# Designing a helical minibinder against a PadR family regulator

A tyrosine on one of the target's helices lies at the heart of this site, with small glycine and alanine residues nearby and a tryptophan on a neighbouring strand. The target is a PadR family transcriptional regulator, and the binder is a helical protein of 78 residues. All structures and binding outcomes here are computed, not measured.

Target sequence: MTGKSKKGQAYRYAPAFILLFLSTENMYGAALYNKMQMEIPFCHADGAVVYRTLQDLEEEGSVKSYWDTIAPGPAKKWYQITERGLERLEEYREEIEARKKNLEFFLDSLEKIPGRPFIKK

Starting binder: SSSEERLERIERIIAKGLKIFRKARKEARKVGEDSPEGEAIMDEAMEEFLEILKDNADFFDSDKLMEIFFQVMAELDQ

Computed backbone of the complex, before any changes:
């Protein structure tokens, strides 16, 4: 369960969310991280996860990076989704839809357990 | 000035981060960067740098700390 173990379920869709946000605009790494923290209700991806996921996505060709040296100071590394990344995003859409149906089945079934009241506020 | 003090602290954090990762990269190469041992060395370096950022949370908000983190990572990639 530490950072040395595989956290498949906890980080399973970090690539999907990164591709989602990059599909709307190019971002440098810190901006992407901050947008994920602000907009995803239960984001469990820390900066190291986001950075490693960006590296993995670039290696597979779903994202490309470029340097922005126009502003004064150190160059910023920006990320852009590719055509391959858009195809991967569609694959994630299909996977997420199927997972959503399974989770809805679980929650609906939990509410129907005989002899047990609904858990409520 | 307060602005000058904050810039100097940012520079020190960046320098520490670069030192940590460059040392770790050298050690990982000795055992194979893609080996489990090499990956563990790089993971430990990451945890060490994240702890340095956490130790500076009294001086910088989380947005700024992550800007520093990604700046260090970008400089390592150059």
């Amino acid at each position: 369960m530490t950072g040395k173990s595989k956290k498949g379920q906890a980080y399973r869709y970090a690539p999907a969310f990164i591709l989602l946000f990059l599909s709307t605009e190019n971002m440098y790494g810190a901006a992407l991280y901050n947008k994920m923290q602000m907009e995803i209700p239960f984001c469990h991806a820390d900066g190291a996860v986001v950075y490693r996921t960006l590296q993995d996505l670039e290696e597979e060709g779903s994202v490309k990076s470029y340097w922005d040296t126009i502003a004064p100071g150190p160059a910023k590394k920006w990320y852009q989704i590719t055509e391959r990344g858009l195809e991967r995003l569609e694959e994630y859409r299909e996977e997420i839809e199927a997972r959503k149906k399974n989770l809805e089945f679980f929650l609906d079934s939990l509410e129907k357990i005989p002899g047990r009241p609904f858990i409520k506020k | 000035s307060s602005s000058e003090e904050r810039l100097e602290r940012i520079e020190r954090i960046i320098a520490k981060g670069l030192k940590i990762f460059r040392k770790a990269r050298k050690e990982a190469r000795k055992v194979g960067e893609d080996s489990p041992e090499g990956e563990a060395i790089m993971d430990e370096a990451m945890e060490e740098f994240l702890e340095i950022l956490k130790d500076n949370a009294d001086f910088f908000d989380s947005d700024k700390l992550m800007e520093i983190f990604f700046q260090v990572m970008a400089e390592l990639d150059q």

At the start, the binder's helix 3 runs past the target's Y33, Y51 (the central tyrosine) and W67, while helix 2 meets the target's A48 and R52. Every mutation is in the binder. Each step is compared with the reference, the leading design at that point.

## Step 1

What happens with L to F at position 50, in helix 2?

Result: Predicted affinity is essentially unchanged, and the starting design remains the reference. Leucine only grazes the target's A48, and phenylalanine only grazes G47 and A48, so the ring adds little.

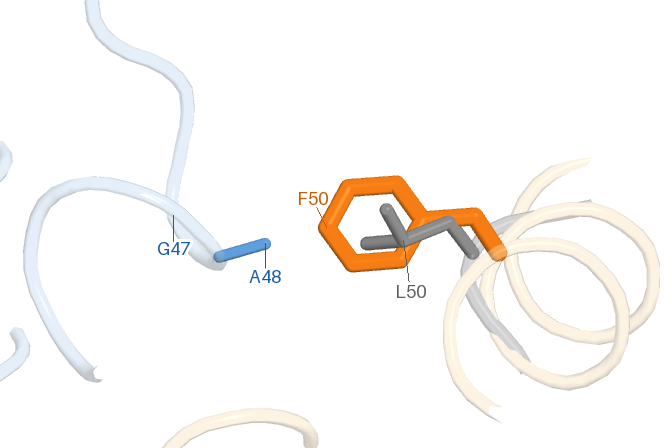
L to F at position 50 beside target G47 and A48, with the old side chain gray, the new one orange and the target's residues blue. The close-ups each come from a single predicted structure, whose polar contacts are dashed; only those that persist from model to model count as bonds in the text.

## Step 2

What about L to W at position 50 with M to L at position 66, in helix 3?

Result: The variant is a far poorer predicted binder and is dropped. Binder L50 skims target A48 and M66 rests against target Y33, but the variant cannot be placed reliably. Tryptophan's bulk or leucine's branching may fit badly; the pair leaves this unresolved.

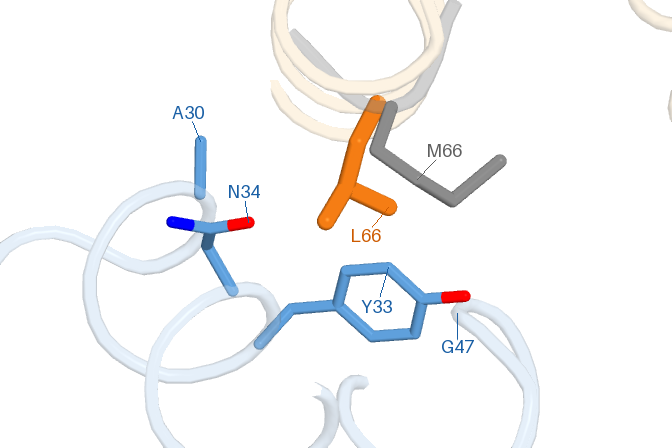
M to L at position 66, with target A30, Y33, N34 and G47.

## Step 3

How does D to N at position 43, in helix 2, affect the design?

Result: Predicted affinity decreases sharply, so aspartate stays. Binder D43 forms a salt bridge with target R52, and with asparagine no dependable complex emerges. The two side chains are nearly the same shape, which suggests that the negative charge matters.

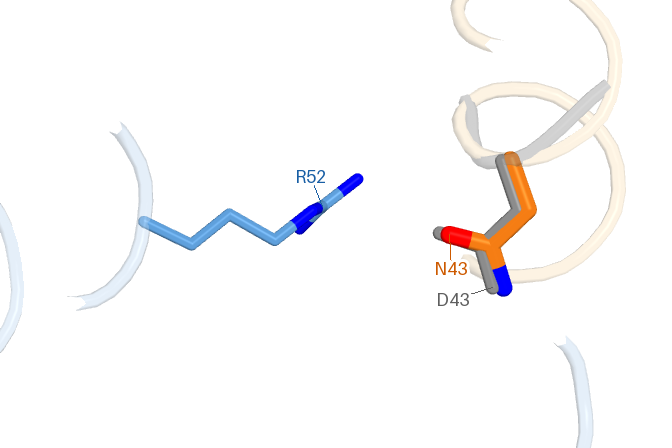
D to N at position 43, overlaid on the earlier pose, with target R52.

## Step 4

What follows from M to L at position 73, in helix 3?

Result: The predicted effect is strongly negative, and methionine is retained. Binder M73 lies against target Y51, whereas the leucine variant has no trustworthy placement. Both are hydrophobic, so methionine's longer, unbranched chain probably suits the ring better.

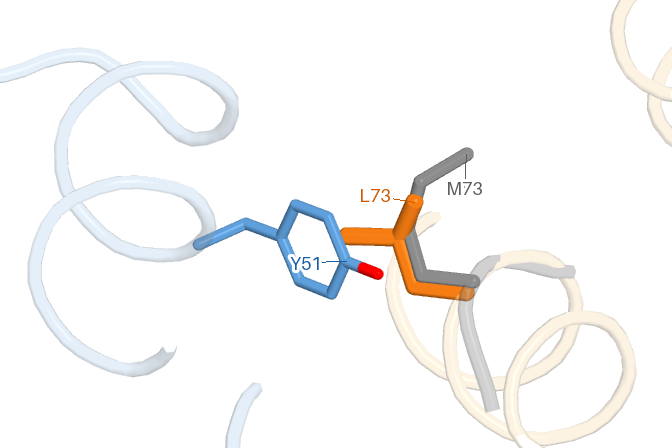
M to L at position 73, overlaid on the earlier pose, with target Y51.

## Step 5

What if L to F at position 50 is combined with M to E at position 73?

Result: This variant is predicted to bind far more weakly and is discarded. Its position on the target is uncertain. The mutation at 50, near target A48, is neutral alone in step 1, so glutamate is the likely cause: it brings a charge where methionine gives target Y51 a nonpolar partner.

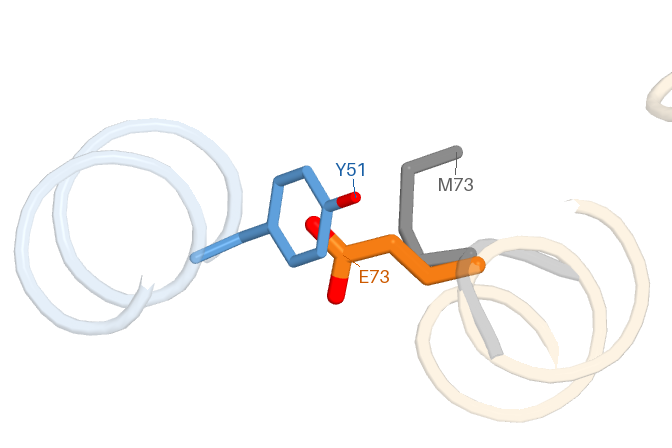
M to E at position 73, overlaid on the earlier pose, with target Y51.

## Step 6

What does M to F at position 46, in helix 2, do?

Result: Predicted affinity increases, and this variant becomes the reference. Methionine contacts target A48, while phenylalanine also reaches Y51 and R52. Its broad ring plausibly covers this patch more fully. Elsewhere, binder D77 settles against target Y51, and binder E67 loosens from target A30.

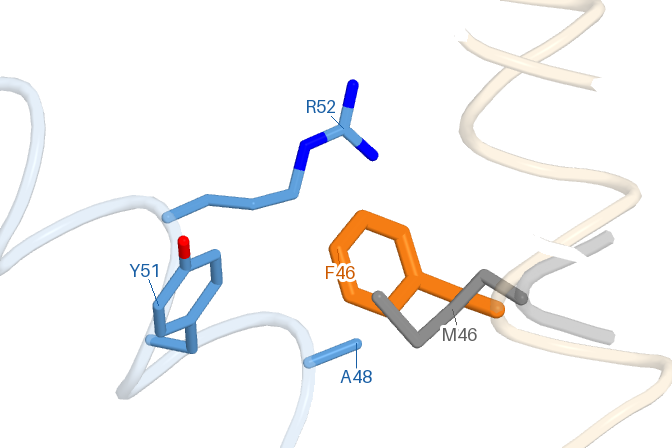
M to F at position 46, with target A48, Y51 and R52.

## Step 7

How do R to W at position 25, in helix 1, and F to T at position 70, in helix 3, fare together?

Result: The predicted effect is heavily negative, and neither is kept. Binder R25 only brushes target Y51 and Q55, but F70 nestles among target G29, A30, Y33, G47, V50 and Y51. No reliable complex is found. Small, polar threonine probably cannot fill that pocket, though the tryptophan may contribute.

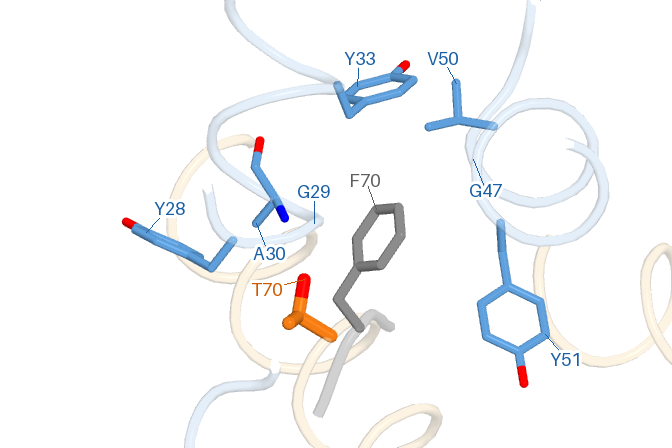
F to T at position 70, overlaid on the earlier pose, with target G29, A30, Y33, V50 and Y51.

## Step 8

What about F to L at position 70 alone?

Result: Predicted affinity decreases steeply, so phenylalanine stays. With leucine, the binder has no well-defined position. Hydrophobicity alone seems insufficient: the pocket between target Y33 and Y51 appears to need the ring's size and flat shape.

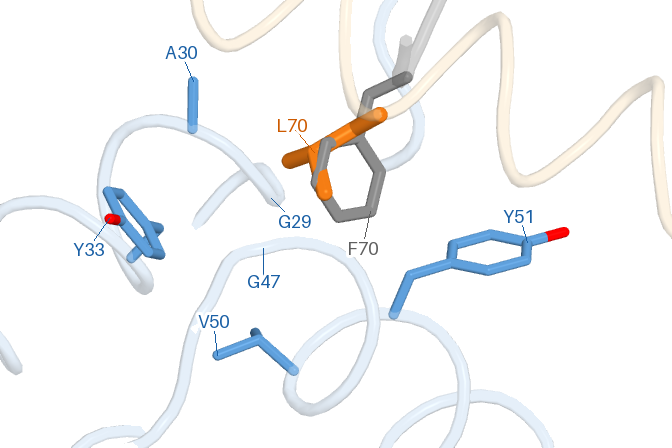
F to L at position 70, with target G29, A30, Y33, G47, V50 and Y51.

## Step 9

What happens with F to R at position 46 and E to R at position 67, in helix 3?

Result: The variant is a much poorer predicted binder and is set aside. Binder F46 covers target A48, Y51 and R52, and E67 lightly touches target Y28 and A30. The new contacts are uncertain. The arginines could be repelled by target R52 and K76, but their effects cannot be separated.

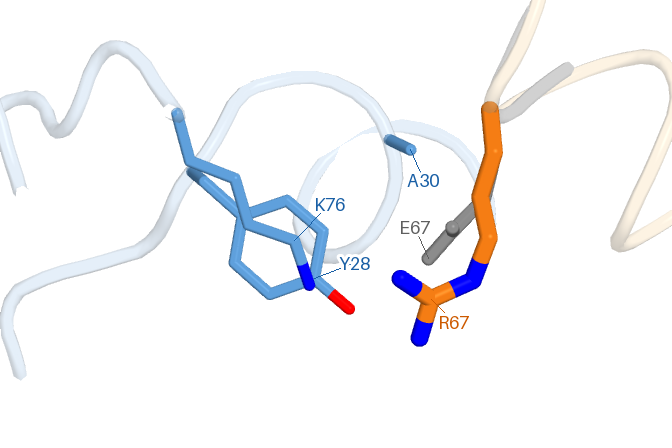
E to R at position 67, overlaid on the earlier pose, with target Y28, A30 and K76.

## Step 10

What comes of R to K at position 29, in helix 1, with M to A at position 66?

Result: The pair is predicted to bind more tightly and becomes the reference. Neither residue at 29 holds a lasting target contact, and alanine at 66 keeps methionine's contact with target Y33. Binder E67 now rests against target Y28 and A30. A smaller residue at 66 may let the helix settle better, although neither mutation is tested alone.

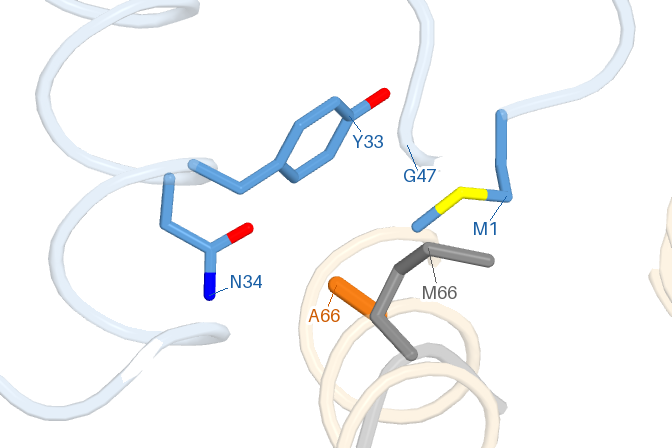
M to A at position 66, with target M1, Y33, N34 and G47.

## Step 11

What is the effect of D to L at position 63 with A to M at position 74, both in helix 3?

Result: Predicted affinity decreases greatly, and the reference stands. Aspartate grazes target N34, while leucine lies against A31 and N34. Methionine, like alanine, contacts target W67.

The binder also shifts. Its S62 gains a hydrogen bond to target N34, and its A66 meets target A30. However, the salt bridge from binder D43 to target R52 breaks, binder F46 leaves target Y51, and binder F70 leaves target G47. The new contacts seem a poor trade for these central ones.

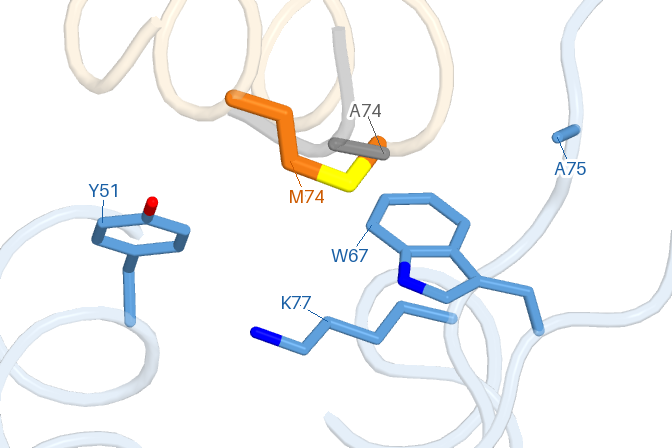
A to M at position 74, with target Y51, W67, A75 and K77.

## Step 12

How does the design respond to F to W at position 46 and E to W at position 67?

Result: It is predicted to bind much more weakly, so both are rejected. In the reference, binder F46 spans target A48, Y51 and R52, while E67 hydrogen-bonds to target Y28 and forms a salt bridge with K76. The variant cannot be positioned with confidence. Tryptophan removes the charge at 67 and may crowd either spot.

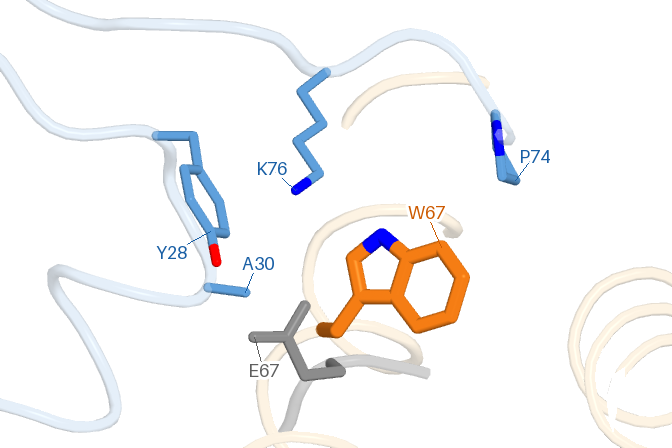
E to W at position 67, with target Y28, A30, P74 and K76.

## Step 13

What about F to K at position 70 with A to T at position 74?

Result: The predicted effect is severely negative, and the reference is unchanged. Binder F70 fills its pocket and A74 touches target W67, but the variant finds no convincing fit. Burying lysine's charge is the likely problem, consistent with the other losses at 70. Threonine's share is unknown.

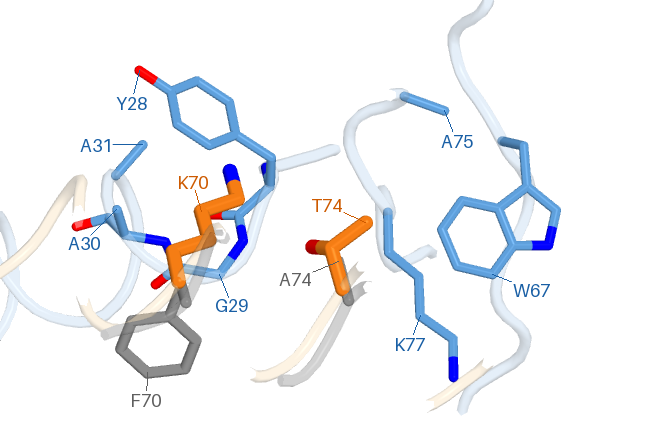
F to K at position 70 and A to T at position 74, overlaid on the earlier pose, with target G29, A30, W67 and K77.

## Step 14

What follows from E to G at position 39, in helix 2, with F to I at position 69, in helix 3?

Result: This is a far poorer predicted binder and is not carried forward. Binder E39 forms a salt bridge with target K7, and F69 lies over target G47, A48 and Y51. The variant's placement is unreliable. Glycine removes a charge and can destabilize a helix, while isoleucine lacks a flat ring, so either could be responsible.

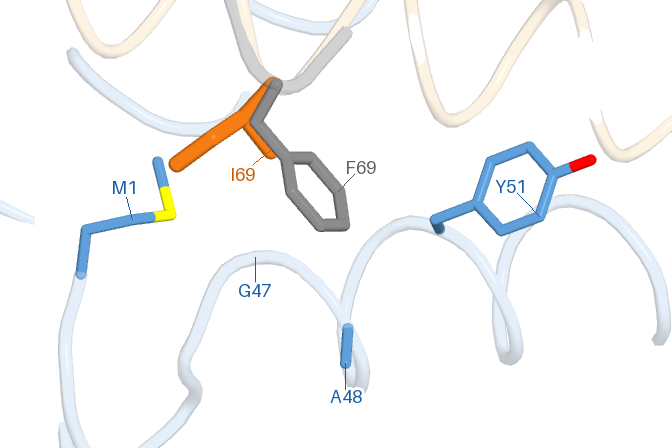
F to I at position 69, overlaid on the earlier pose, with target M1, G47, A48 and Y51.

## Step 15

What happens when L to F at position 50 accompanies D to E at position 63?

Result: Predicted affinity increases, making this the new reference. Binder F50 sits firmly against target D46 and A48, which leucine only skims, and the longer E63 turns a glancing contact with target N34 into a close one. Binder F69 loses target A48. Phenylalanine at 50 is neutral in step 1, so the gain may come from glutamate, the combination or the intervening mutations.

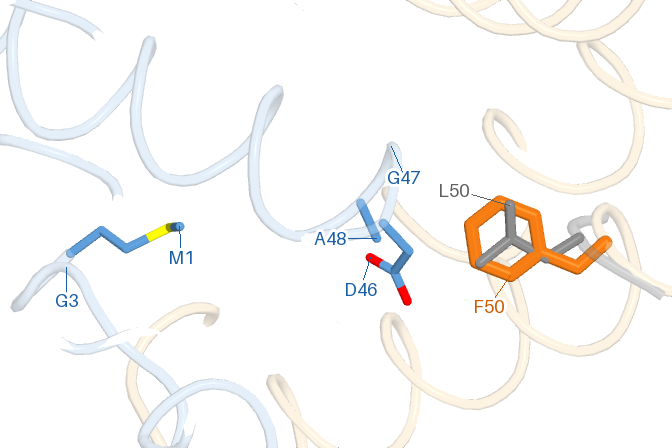
L to F at position 50, with target D46, G47 and A48.

## Step 16

How do M to I at position 42, in helix 2, and A to D at position 74 fare?

Result: The predicted effect is about neutral, and neither is adopted. Both residues at 42 only brush target R52. Aspartate at 74 keeps the contact with target W67, touches K77 and hydrogen-bonds to its backbone, while binder E67 gains a salt bridge with target K76. The cost of shedding water from charged groups may offset these additions.

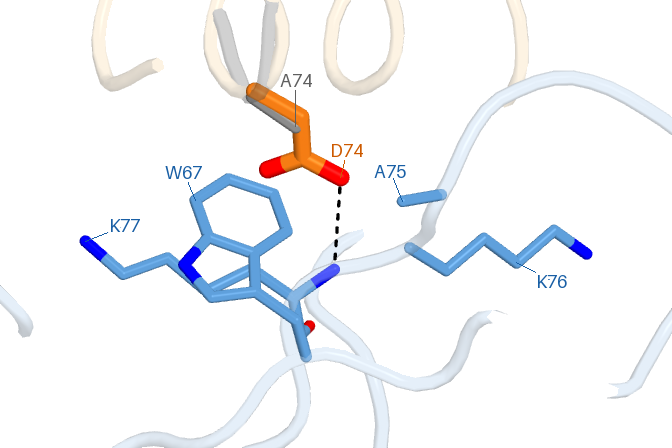
A to D at position 74, with target W67, A75, K76 and K77.

## Step 17

What about M to I at position 42 with K to R at position 54, also in helix 2?

Result: Predicted affinity holds roughly level, and the reference stays. Position 42 again only grazes target R52, and neither residue at 54 engages the target consistently, so the interface changes little.

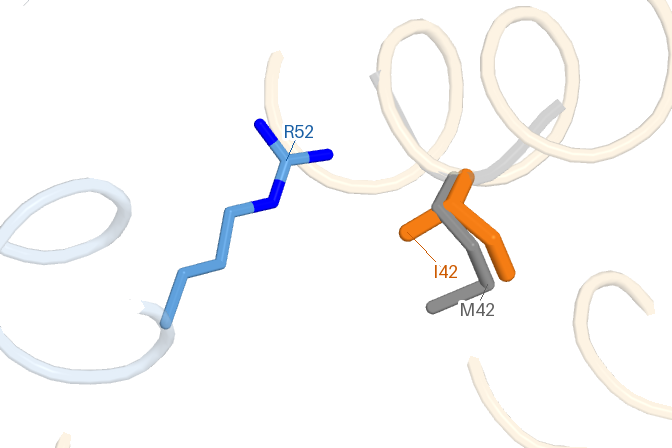
M to I at position 42, with target R52.

## The final design

The best design comes from step 15. It is a far better predicted binder than the start, and its interface is modelled with confidence. It carries R to K at position 29, M to F at position 46, L to F at position 50, D to E at position 63 and M to A at position 66.

Final binder: SSSEERLERIERIIAKGLKIFRKARKEAKKVGEDSPEGEAIMDEAFEEFFEILKDNADFFDSEKLAEIFFQVMAELDQ

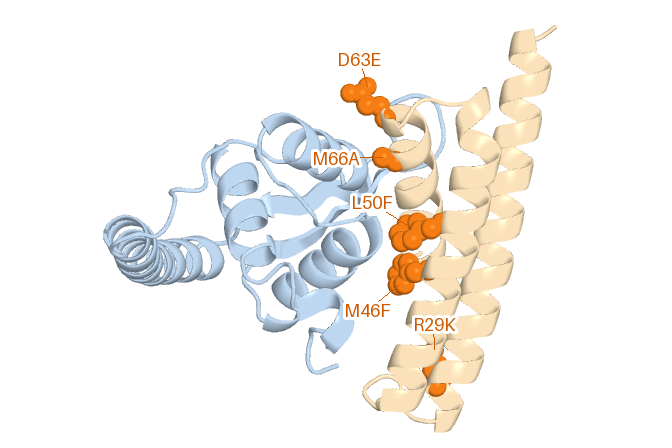
The final complex, with the target pale blue, the binder pale orange and side chains that differ from the start as orange spheres.

## What this target wants

The predictions favor a hydrophobic centre built around target Y51. Binder position 70 prefers phenylalanine in the pocket between target Y33 and Y51, position 73 prefers methionine against Y51, and position 46 does well with phenylalanine across target A48, Y51 and R52. Binder F69 covers target G47.

Acidic residues border this centre. Binder D43 pairs with target R52, and binder E67 hydrogen-bonds to target Y28. Binder D77, never varied, links target Y51 and K77. Alanine at 66, phenylalanine at 50 and glutamate at 63 also suit the site, though their benefits appear only in paired mutations.

The predictions argue against neutralizing binder position 43, putting leucine at 70 or 73, or bringing charge into the hydrophobic centre. Every tryptophan variant also fares badly, though always alongside another mutation. Extra contacts at the edge appear to be of little use if they displace the central ones.